Designing a nanobody against Wag31

The target, from the mycobacterial cell wall synthesis protein Wag31: MTAEDVRSTEFSKPPLGKRGYDKKSVDDFLALVARRLDGRGHLGPDDVRTIVFPKPPMFQRGYDEDEVDRLLDAVVATLER

The starting nanobody: QVQLQESGGGLVQAGGSLRLSCAASGRTSLILRSGWYRQAPGKEREFVATINSGGSTYYADSVKGRFTISRDNAKNTVYLQMNSLKPEDTAVYYCAAAFYVFPLTSVNEELYTYWGQGTQVTVSS

The predicted pose of the binder on its target:
């Protein structure tokens, strides 16, 4: 998994009846992940494992949770190599 | 998305007290973690205190018992009450915020996305 893989990832809206993860909160964290994958900063696999995103504001739909979770699982695997 | 502005710094004698304020504007309802960091001349920026959305707090050992972080949600302001000040507390103090949840004891400053410009605190002998 590379920084470009993270930057180019587009997430679906969550399934009907789910609100997903707040987009700004996810976008903020993925910028930090991309920085780390470029060899900068000190973000560790435990930081990635423990992050929790809030739900989006009322009447907004966020990113699909499963898609975000799968991306972060791949990031953890990359950082642990 | 948020702007943070520190105030309340200044010159104080050792043993004195100051209260710093961090006023937030913009999308303040998204703030889930706030913290204070400080940087003395020629030193790396270091963790001081943090508060999460539930009101739980965590402090650096060097300030525990002397400093108190608190929050006034009606004013969108986080405070740092600094008592029993020592010359080694002299630094620029920065407030910081993040839009996600992470463990209270995680003090990695990179996790904080939004930062103020800093306020100088000088403690004289």
């Amino acid at each position: 998994m590379t920084a470009e893989d993270v930057r180019s990832t587009e997430f679906s809206k969550p399934p009907l009846g789910k609100r997903g993860y707040d987009k700004k909160s996810v976008d903020d964290f993925l910028a930090l992940v991309a920085r780390r994958l470029d060899g900068r900063g000190h973000l560790g696999p435990d930081d990635v494992r423990t992050i929790v995103f809030p739900k989006p504001p009322m009447f907004q739909r966020g990113y699909d949770e499963d898609e975000v979770d799968r991306l972060l699982d791949a990031v953890v695997a990359t950082l642990e190599r | 998305q948020v702007q943070l502005q520190e105030s309340g710094g200044g010159l104080v004698q050792a043993g004195g007290s100051l209260r710093l304020s961090c006023a937030a504007s913009g999308r303040t309802s998204l703030i889930l973690r706030s913290g204070w960091y400080r940087q003395a001349p020629g030193k790396e920026r270091e963790f001081v205190a943090t508060i999460n959305s539930g009101g739980s707090t965590y402090y650096a050992d060097s300030v525990k018992g002397r400093f108190t972080i608190s929050r006034d949600n009606a004013k969108n302001t986080v405070y740092l009450q600094m008592n029993s000040l020592k010359p080694e507390d002299t630094a620029v103090y920065y407030c910081a915020a993040a839009f996600y949840v992470f463990p209270l004891t995680s003090v990695n400053e990179e996790l904080y996305t939004y930062w103020g410009q800093g306020t100088q605190v000088t403690v004289s002998s």

The target site combines helical residues, including K24, S25, D28, F29, L32 and R35, with loop residues at D22, G41 to L43, and I51 to P57. The binder meets it mainly through CDR3, with CDR1 alongside. Numbering is sequential along each chain.

All structures and binding effects here are computed predictions, not measurements. Each variant is compared with the parent sequence, the best design so far.

1. Problem: Is the E110Q, T113R, Y114R variant a stronger binder? Solution: No, it is predicted to be far weaker, with no reliable pose. In the parent's CDR3, E110 forms a salt bridge with target R35, while T113 and Y114 contact target D28. Losing that charge pair and adding two arginines may disrupt this patch, but the swaps cannot be judged separately.

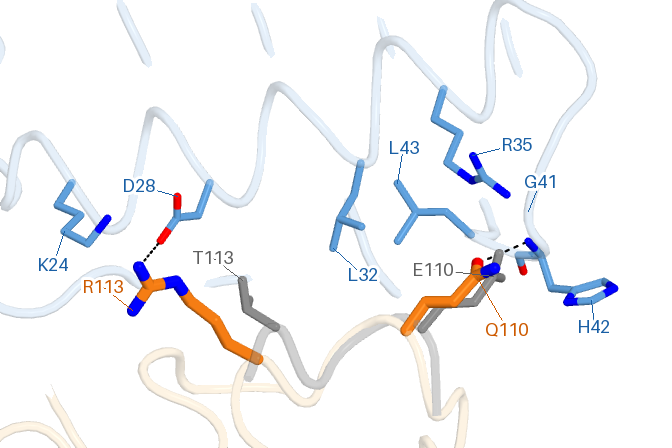
E110Q and T113R near target D28, R35 and H42, with old side chains gray, new ones orange and target residues blue. Each close-up shows one of several predicted models, with close polar atoms joined by dashes; the text follows the consensus of the predictions, so the two can differ.

2. Problem: How would binding shift if the binder took on V101L and P103R? Solution: It is predicted to strengthen, and this becomes the parent sequence. L101 keeps the backbone hydrogen bond to target V52, while R103 only grazes target D46, D47 and T50. Arginine may suit those acidic neighbours, but packing on target T50, I51 and V52 recedes, so the contacts do not clearly explain the gain.

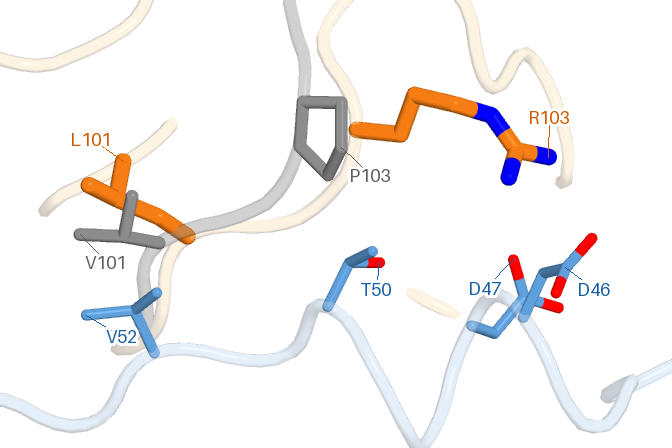
V101L and P103R with target D46, D47, T50 and V52.

3. Problem: What is the net effect of L30F, F102Y and Y114F? Solution: A large predicted loss, with no dependable pose. In the parent, L30 rests against target D22 and F102 skims target T50 and I51. Both grow, while Y114F removes the hydroxyl that can hydrogen-bond to target D28. Any of these could contribute.

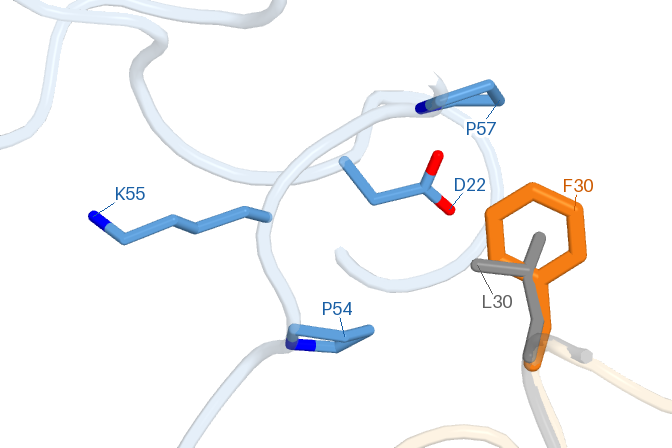
L30F with target D22, P54, K55 and P57.

4. Problem: Is the Y100F, V107T variant worse at binding than the parent sequence? Solution: Yes, far worse in the prediction. Like the tyrosine, F100 lies against target D28, F29, I51 and F53, and position 107 makes no lasting contact either way. The missing hydroxyl may matter, though the contacts do not show why.

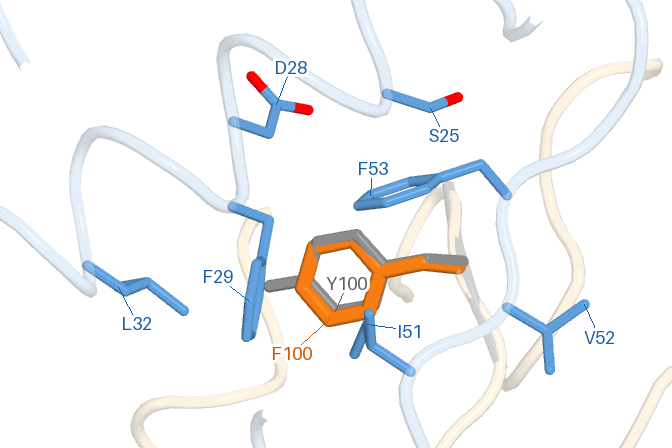
Y100F with target D28, F29, I51 and F53.

5. Problem: Is the L30G, Y100F variant a stronger binder? Solution: No, its modelled binding is much weaker. G30 gives up target D22, and F100 loses target F53. Binder T113 shifts from target D28 to L32, and Y114 gains a hydrogen bond to target K24, which apparently cannot offset the thinner packing.

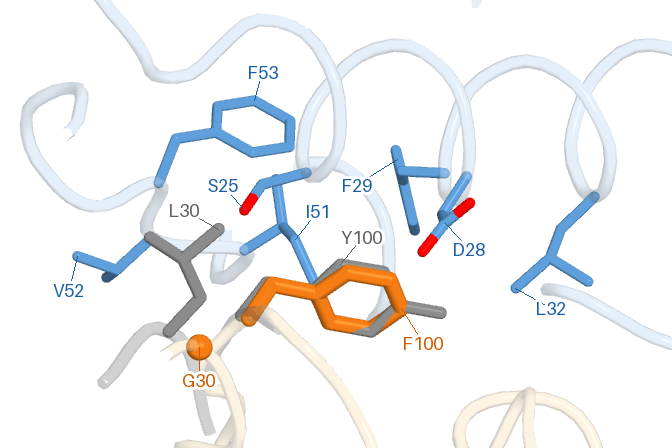
Y100F and L30G, with target D28, F29, I51 and F53.

6. Problem: How would binding shift with L32M and F102R in the binder? Solution: It is expected to weaken sharply, and no trustworthy pose emerges. The parent's L32, in CDR1, sits against target P54, and F102 brushes target T50 and I51. A more flexible chain at the first position or a charge at the second may fit poorly.

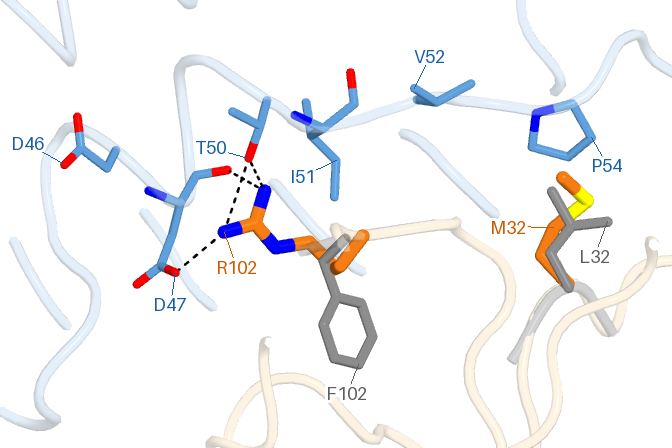
F102R and L32M with target T50, I51, V52 and P54.

7. Problem: What is the net effect of L30R, E110I and L111M? Solution: A large computed loss, leaving the pose uncertain. The parent's L30 touches target D22, and its L111 touches target L32. Isoleucine cannot reproduce E110's salt bridge to target R35 or its hydrogen bond to the target H42 backbone, a plausible but unisolated cause.

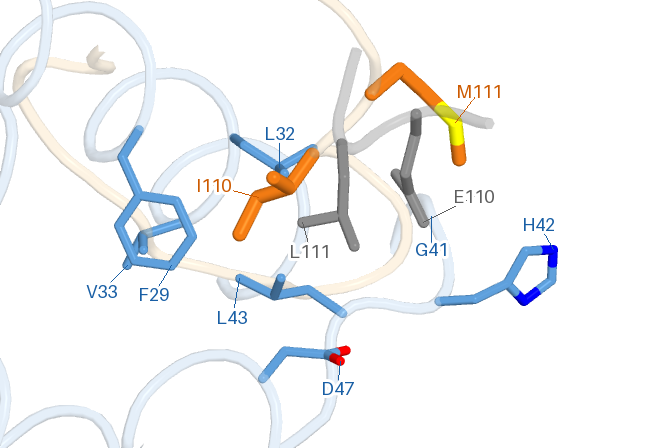
E110I and L111M laid onto the parent's pose, with target L32, G41, H42 and L43.

8. Problem: Is the R27Y, R33N, V107T variant worse at binding than the parent sequence? Solution: No, it is predicted to be better, and all three swaps carry forward. Binder position 27, in CDR1, loses its salt bridge to target D22, and none of the new residues holds a steady contact. L101 now packs against target V52, so the benefit may be indirect.

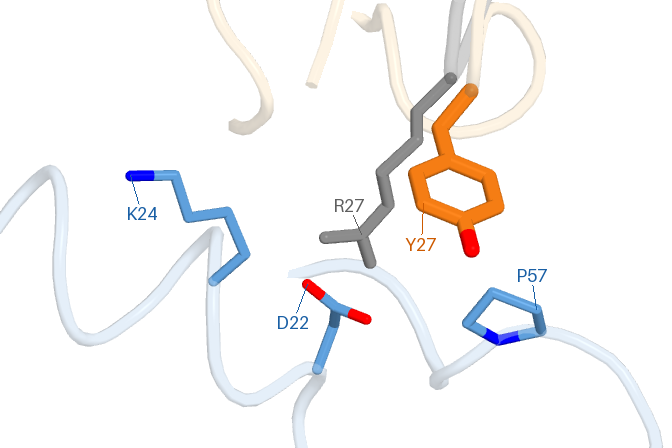
R27Y with target D22, K24 and P57.

9. Problem: Is the L101V, N108R, Y114I variant a stronger binder? Solution: No, it is computed to be far weaker. V101 retains its contacts with target V52, and R108 turns a glancing contact into packing on target H42 and a salt bridge with D47. However, I114 loses the hydrogen bond to target D28. Added contacts need not mean a better design.

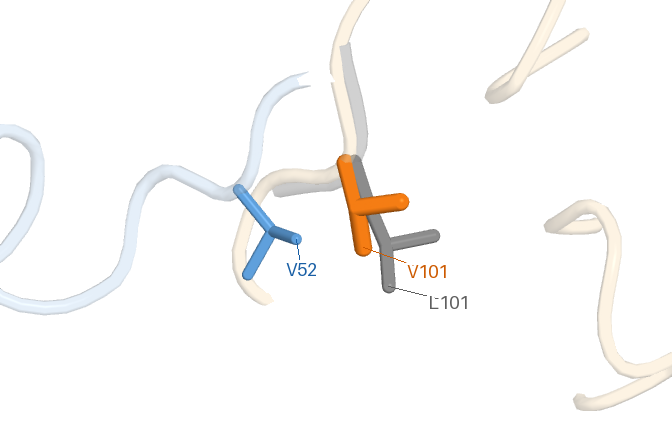
L101V with target V52.

10. Problem: How would binding shift if the binder took on T105G? Solution: It is predicted to stay about the same, so the parent sequence stands. Neither residue at this CDR3 position steadily touches the target, which may be why the side chain is dispensable.

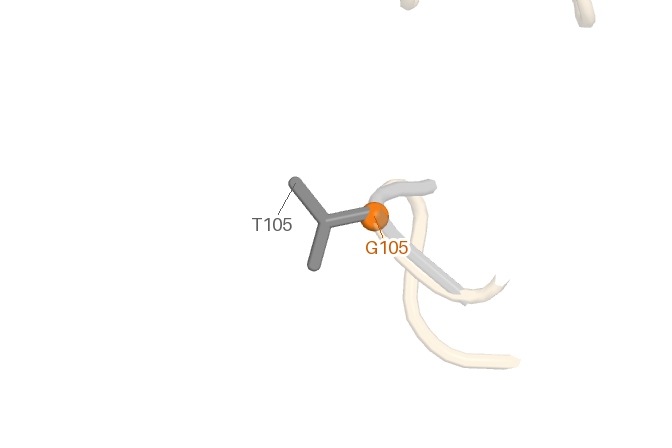
T105G, with no target residue close enough to draw.

11. Problem: What is the net effect of L101V alone? Solution: A loss in predicted binding. The backbone hydrogen bond to target V52 survives, but packing against it disappears. This isolates a preference for leucine, perhaps for its longer reach, although valine does manage that packing in other designs.

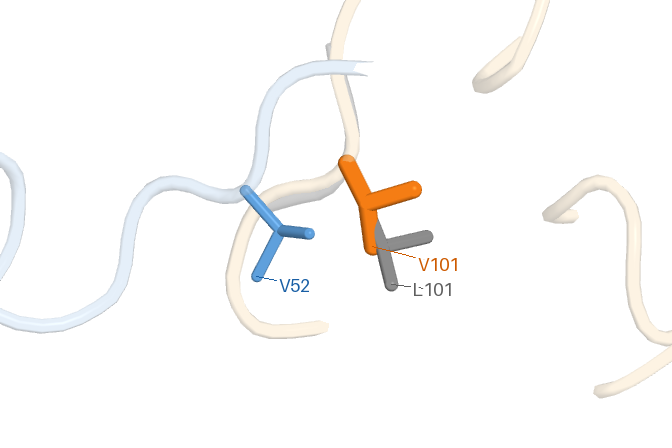
L101V beside target V52.

12. Problem: Is the L30Y, Y100F variant worse at binding than the parent sequence? Solution: Yes, it is modelled as far worse. Y30 leaves target D22 to lie along P54, P56 and P57, hydrogen-bonding to the P56 backbone, while F100 keeps the tyrosine's packing partners. Y100F has now accompanied three large losses, which implicates the hydroxyl without isolating it.

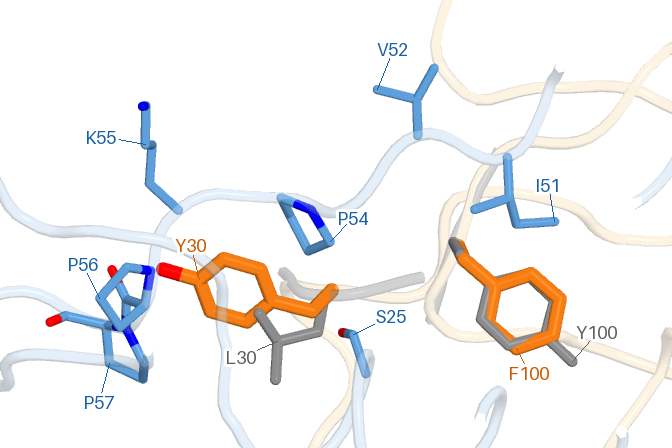
Y100F and L30Y with target I51, P54, P56 and P57.

13. Problem: Is the L30R variant a stronger binder? Solution: No, it is predicted to bind about as well, and L30 stays. Arginine gives up leucine's packing on target D22 and P54 and merely grazes P57. That packing seems to matter little, which points to the CDR3 swaps as the trouble in variant 7.

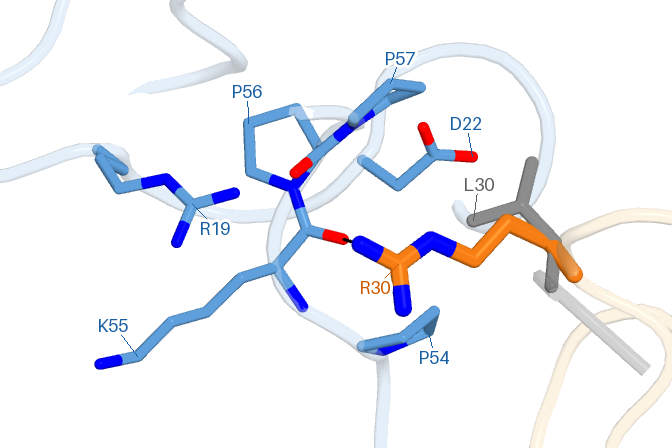
L30R with target D22, P54 and P57.

14. Problem: How would binding shift with L30I and L111Q? Solution: It is expected to weaken. I30 loses target D22 and P54, while Q111 stays loosely near target L32, L43 and D47 but no longer reaches F29. A polar amide may suit this largely hydrophobic patch less than leucine does, despite contacts gained elsewhere in CDR3.

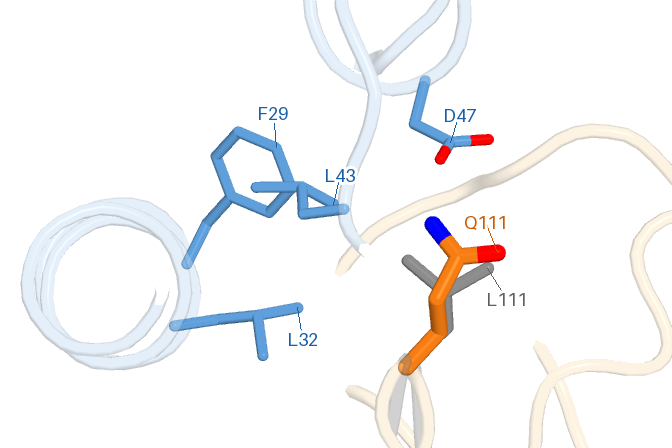
L111Q with target F29, L32, L43 and D47.

15. Problem: What is the net effect of Y100G and N108T? Solution: A large predicted loss, without a credible pose. The parent's N108 only brushes target H42 and L43, whereas Y100 nestles among target D28, F29, I51 and F53. Removing that ring and loosening the backbone is the likelier cause.

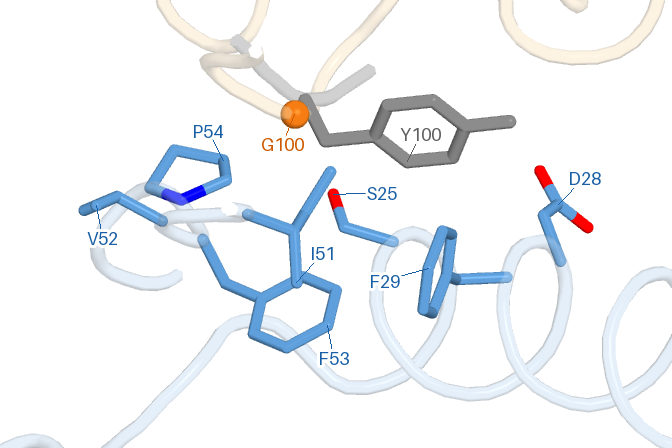
Y100G with target D28, F29, I51 and F53.

16. Problem: Is the F99L variant worse at binding than the parent sequence? Solution: No, it is predicted to be better, and the swap is kept. L99, in CDR3, preserves the packing on target K24 and S25 and the backbone hydrogen bond to S25. Binder Y27 now hydrogen-bonds to target D22 and packs against D22 and K24, suggesting that the smaller leucine lets CDR1 settle closer.

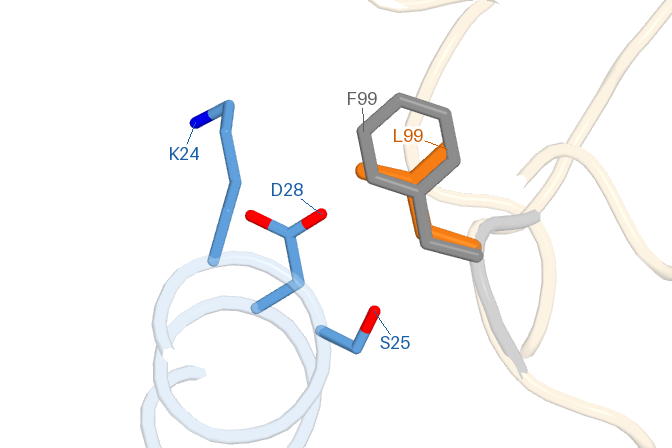
F99L with target K24, S25 and D28.

The best design carries R27Y, R33N, F99L, V101L, P103R and V107T. It has a confidently modelled interface and is predicted to bind far better than the start.

Its sequence: QVQLQESGGGLVQAGGSLRLSCAASGYTSLILNSGWYRQAPGKEREFVATINSGGSTYYADSVKGRFTISRDNAKNTVYLQMNSLKPEDTAVYYCAAALYLFRLTSTNEELYTYWGQGTQVTVSS

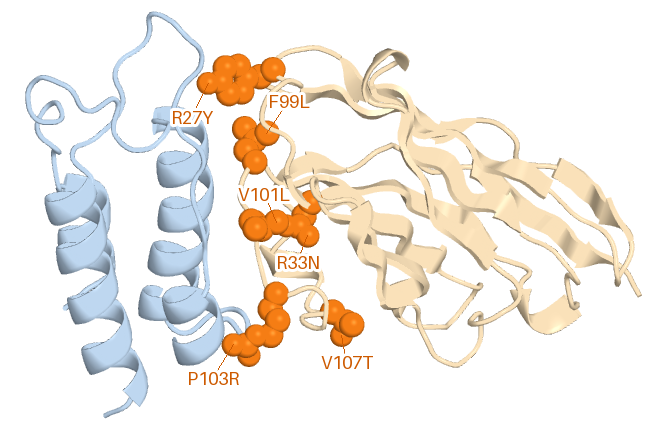
The final complex, with the target pale blue, the binder pale orange and side chains that differ from the start as orange spheres.

What does this target want from a binder? The predictions favor a CDR3 with tyrosine at 100 against target F29, I51 and F53, glutamate at 110 facing target R35 and the H42 backbone, and tyrosine at 114 hydrogen-bonding to target D28. Every variant that replaces one of these fares far worse, though always alongside other swaps.

Single swaps support leucine at 99, against target K24 and S25, and leucine at 101, where the backbone pairs with target V52. In CDR1, Y27 and L32 extend the interface to target D22 and P54 respectively, while L30R and, in CDR3, T105G are tolerated. The predictions argue against removing the charge at 110, stripping the hydroxyls at 100 and 114, or trading these features for new contacts elsewhere.